Client: An arginine juts from a helix of my target, Porphyromonas dephospho-CoA kinase, offering both a positive charge and a long stem to pack against.

The target reads: MKPRVIGVCGLIGSGKSVVMRYFAHLGYPVYDCDDVAKEMYYIPRVRTQIAELIGLDPIDTEGRLRKTELSNALSSSLDIKTRLETIIHSALLEDFDHWCKAFSGSEVVFMESAILFSSKFNERCDVTIAVDAPEEMRRERVIRRDGDKDSQRFERVKVLQMKEAELIKHADIHIMNDNKCSIIKQLEAVSRSVFDQSIEA

My starting minibinder reads: MTREELFELFRERSDELVRRLANGDLDDDDDADAAQVLLLDFVLIGRGRYGIDVRSPEFRADLRELARILYGDPNYNTEIFY

Consultant: That is target R21, which meets binder V37, L40 and D41. Every structure and binding effect here comes from computation rather than experiment.

Client: Taking that binder as the template, what is the net effect of V37T/E79L?

Consultant: A large predicted loss. Binder V37, on helix 2, lies against target S17, V18 and R21, whereas the more polar threonine keeps only R21. Binder loop residue 79 loses a marginal contact. The threonine may be responsible, but neither substitution is isolated.

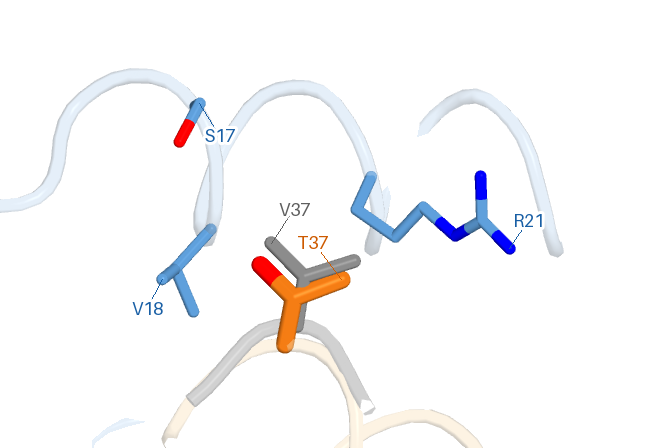
V37T beside target S17, V18 and R21, with the old side chain gray, the new one orange and target residues blue. Each close-up shows one of several predicted models, with close polar atoms joined by dashes; the text goes by what most predictions agree on, which may be fewer bonds.

Client: With L40Y/Y71Q, is binding tightened or loosened?

Consultant: Greatly loosened, by the look of the prediction. On binder helix 2, Y40 keeps target V18 but trades R21 and Y22 for I183 and I184, perhaps because the ring cannot fit where leucine sits. On helix 3, Q71 hydrogen-bonds to target R144 instead of packing against it.

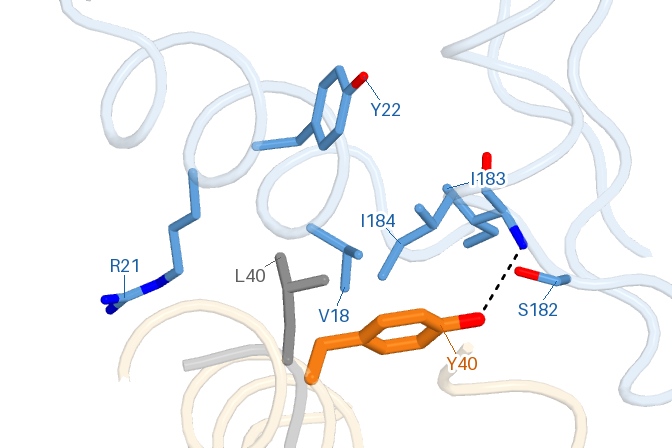
L40Y among target V18, R21, Y22, I183 and I184.

Client: Is the binder improved by D25E?

Consultant: It is predicted to be, so this mutant becomes the template. Neither acid at this loop position holds a target contact, but binder D28 and D31 gain contacts with target R145, suggesting an indirect effect through the loop.

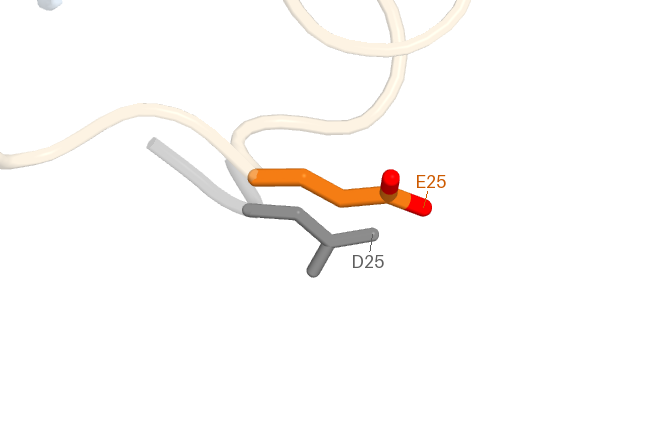
D25E, with no target residue close enough to draw.

Client: What does L21Y do to binding overall?

Consultant: No net effect is predicted, so the template stays. On binder helix 1, leucine rests against target R145. The broader ring also reaches R144, without evident benefit.

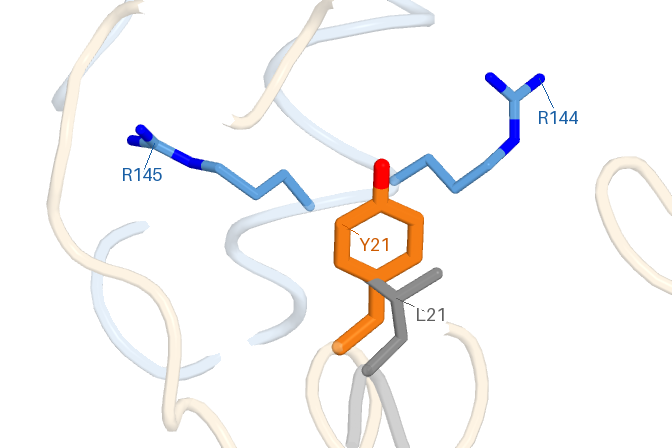
L21Y beside target R144 and R145.

Client: Does I80L tighten or loosen binding?

Consultant: It loosens modelled binding. Either loop residue sits against target N179, K180 and C181 and makes the same backbone hydrogen bonds, so the contacts don't explain the loss.

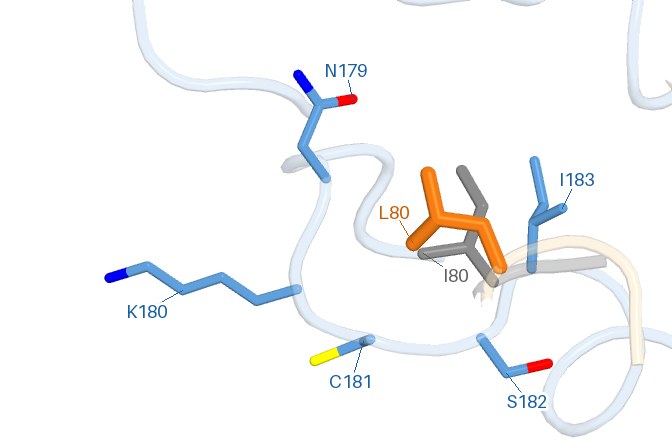
I80L alongside target residues N179 through I183.

Client: Is L40F/Y71F an improvement?

Consultant: No, predicted binding worsens sharply. Binder F40 leaves target R21 and reaches I184 and L187, while F71 settles closer against target R144. Binder D41 and I45 both lose contacts with target H25. A ring at binder position 40 may displace the helix, though the paired substitution clouds that inference.

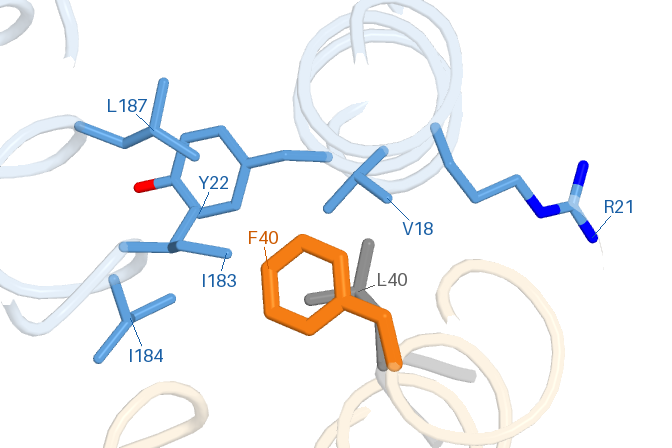
L40F among target V18, R21, Y22, I184 and L187.

Client: What is the net result of G24D/N77D?

Consultant: A large computed loss. In the binder's loops, G24's backbone hydrogen bond to target K149 gives way to packing, and D77 lacks the asparagine's bond to the backbone of target N179. Aspartate's side chain cannot donate that bond, and it is less flexible in a loop than glycine, so either substitution could hurt.

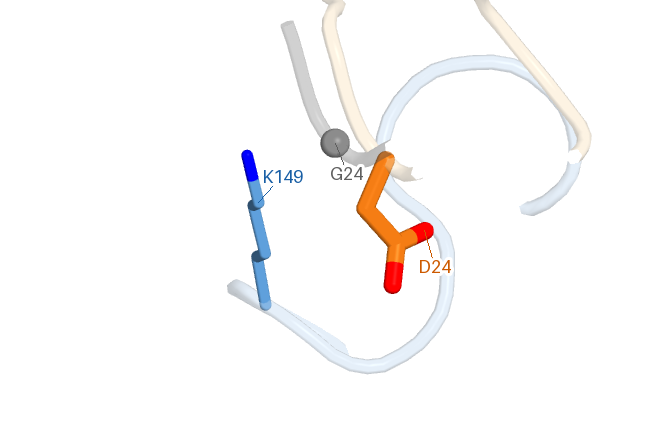
G24D beside target K149.

Client: Is binding tighter or looser with L40Q?

Consultant: Much looser, the prediction says. Leucine nestles against target V18, R21 and Y22, while glutamine retains only V18. This single substitution suggests that a polar amide suits the patch poorly.

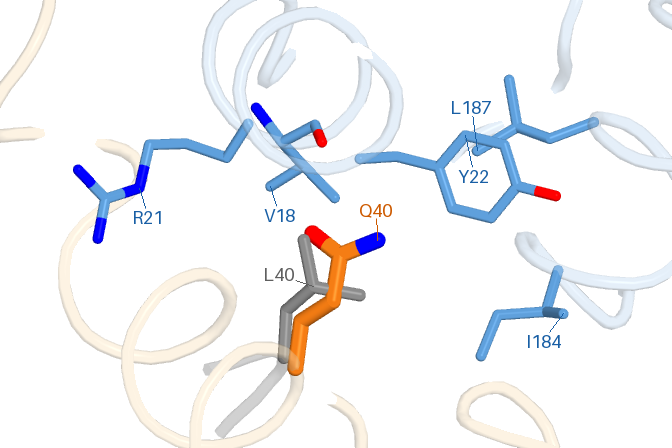
L40Q with target V18, R21, Y22, I184 and L187.

Client: Does L44Y make a better binder?

Consultant: Apparently not; predicted binding is about the same. This helix 2 position keeps target Y22 and H25 and adds I184. There seems to be room for a ring, but the template keeps leucine.

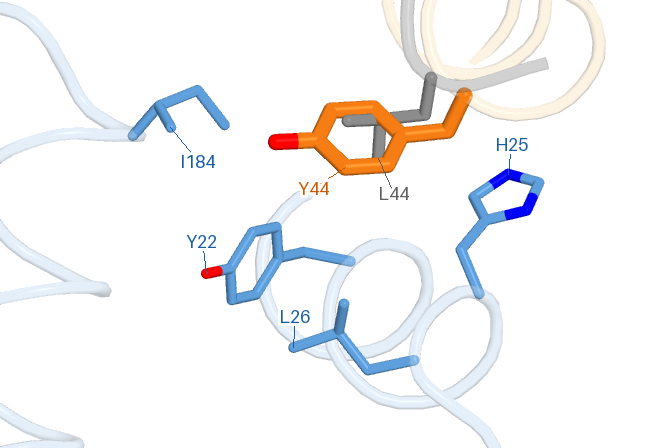
L44Y near target Y22, H25, L26 and I184.

Client: On balance, what comes of Y71A/F81L?

Consultant: A net loss in expected binding. Binder position 71 gives up a faint contact with target R144, and loop position 81 only grazes target I184 either way. Binder Y76 also stops packing against target N179, which may matter more, despite new contacts nearby.

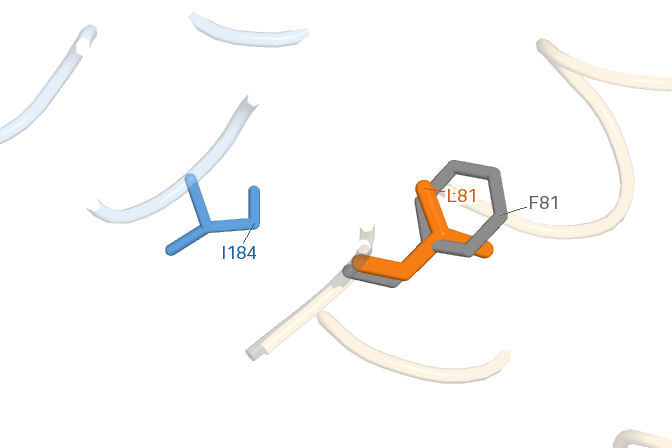
F81L beside target I184.

Client: With V37I/Y71N, is the grip tightened or loosened?

Consultant: Seemingly neither, as modelled, and the template stands. Binder I37 preserves valine's contacts with target S17, V18 and R21, as suits another branched, nonpolar residue. Binder N71 turns a slight touch on target R144 into a hydrogen bond.

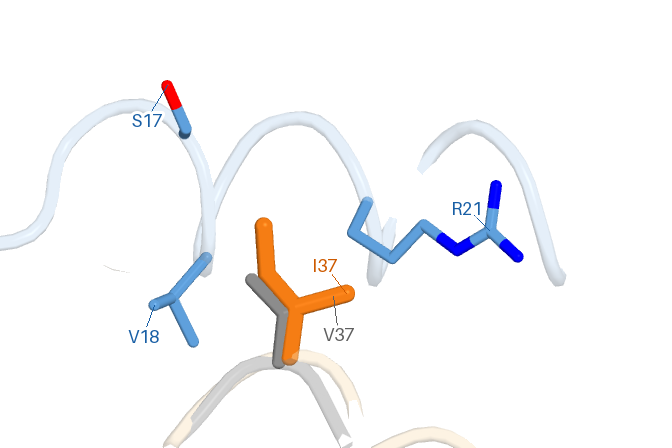
V37I against target S17, V18 and R21.

Client: Is the binder helped by Y76S?

Consultant: It appears not; computed binding worsens. The loop tyrosine both lies against target N179 and hydrogen-bonds to it. Serine hardly reaches that residue, so its hydroxyl probably sits on too short a side chain.

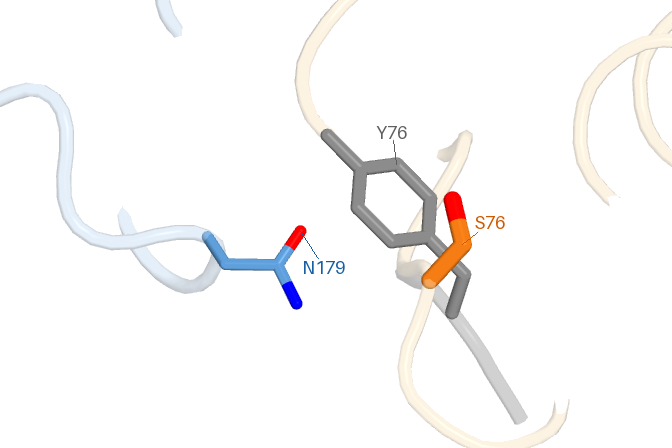
Y76S beside target N179.

Client: What is the net effect of giving the template I80K?

Consultant: A predicted loss. Lysine gains a hydrogen bond to target N177 but gives up the packing on N179, K180 and C181, along with two backbone hydrogen bonds. It also brings positive charge near target R141, which probably repels it.

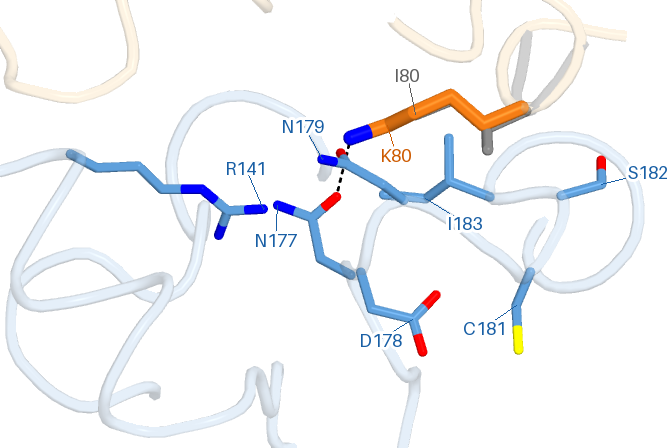
I80K among target R141, N177, N179, C181 and I183.

Client: Does L21Y/Y71F leave binding tighter or looser?

Consultant: Tighter, going by the prediction, and this mutant becomes the template. Binder residue 21 moves from target R145 to R144, while F71 has no lasting target contact. Since L21Y alone is neutral, Y71F seems to help in its company, perhaps by leaving that arginine to the new tyrosine.

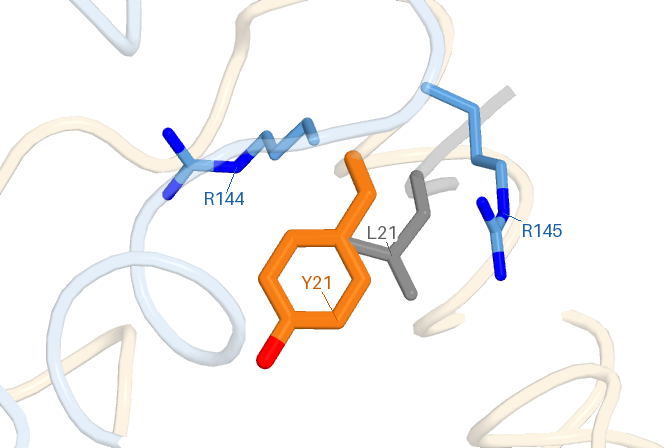
L21Y in the double mutant, with target R144 and R145.

Client: Does D27P improve the binder?

Consultant: No, modelled binding weakens. The loop aspartate only brushes target R153, whereas proline presses against R145. Binder D29 and D33 lose their packing on target I12 and S17, respectively, so the rigid proline may unsettle the start of helix 2.

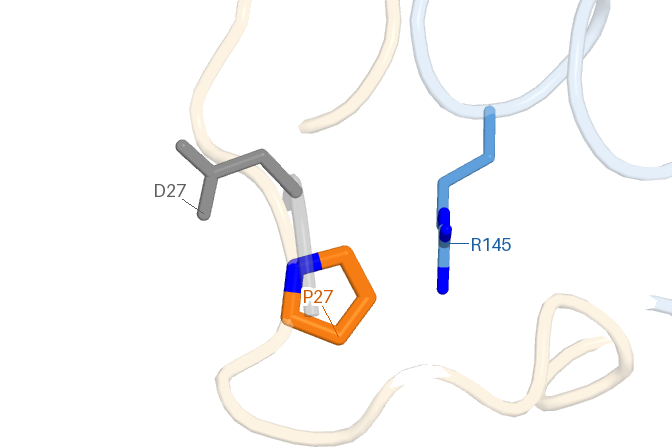
D27P near target R145, with the old binder laid onto the new pose.

Client: Which design comes out best?

Consultant: The L21Y/D25E/Y71F mutant, which has a confidently modelled interface and is predicted to bind better than the starting design.

Its sequence is: MTREELFELFRERSDELVRRYANGELDDDDDADAAQVLLLDFVLIGRGRYGIDVRSPEFRADLRELARILFGDPNYNTEIFY

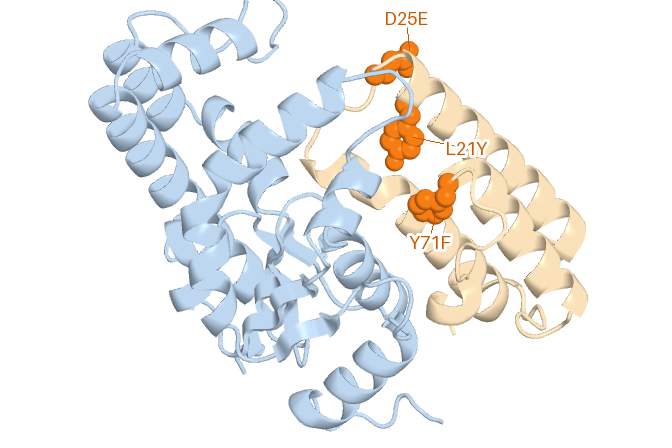
The final complex, with the target pale blue, the binder pale orange and the L21Y/D25E/Y71F side chains as orange spheres.

Client: So what does this target want from a binder?

Consultant: The predictions favor an interface carried by binder helix 2, with valine or isoleucine at 37 and leucine at 40 against target V18 and R21, and leucine or tyrosine at 44. Polar contacts flank these, though no mutant tests them directly: binder D41 pairs with target R21, and binder D33 hydrogen-bonds to the target backbone from G15 to S17.

In the binder's last loop, they favor tyrosine at 76, isoleucine at 80 and possibly asparagine at 77, all around target N179. Near target R144 and R145, they favor binder Y21 together with F71, plus E25, which seems to act indirectly.

They argue against glutamine and probably rings at binder position 40, serine at 76, leucine or lysine at 80, and proline at 27. An added contact alone does not ensure better predicted binding, especially when existing packing is lost.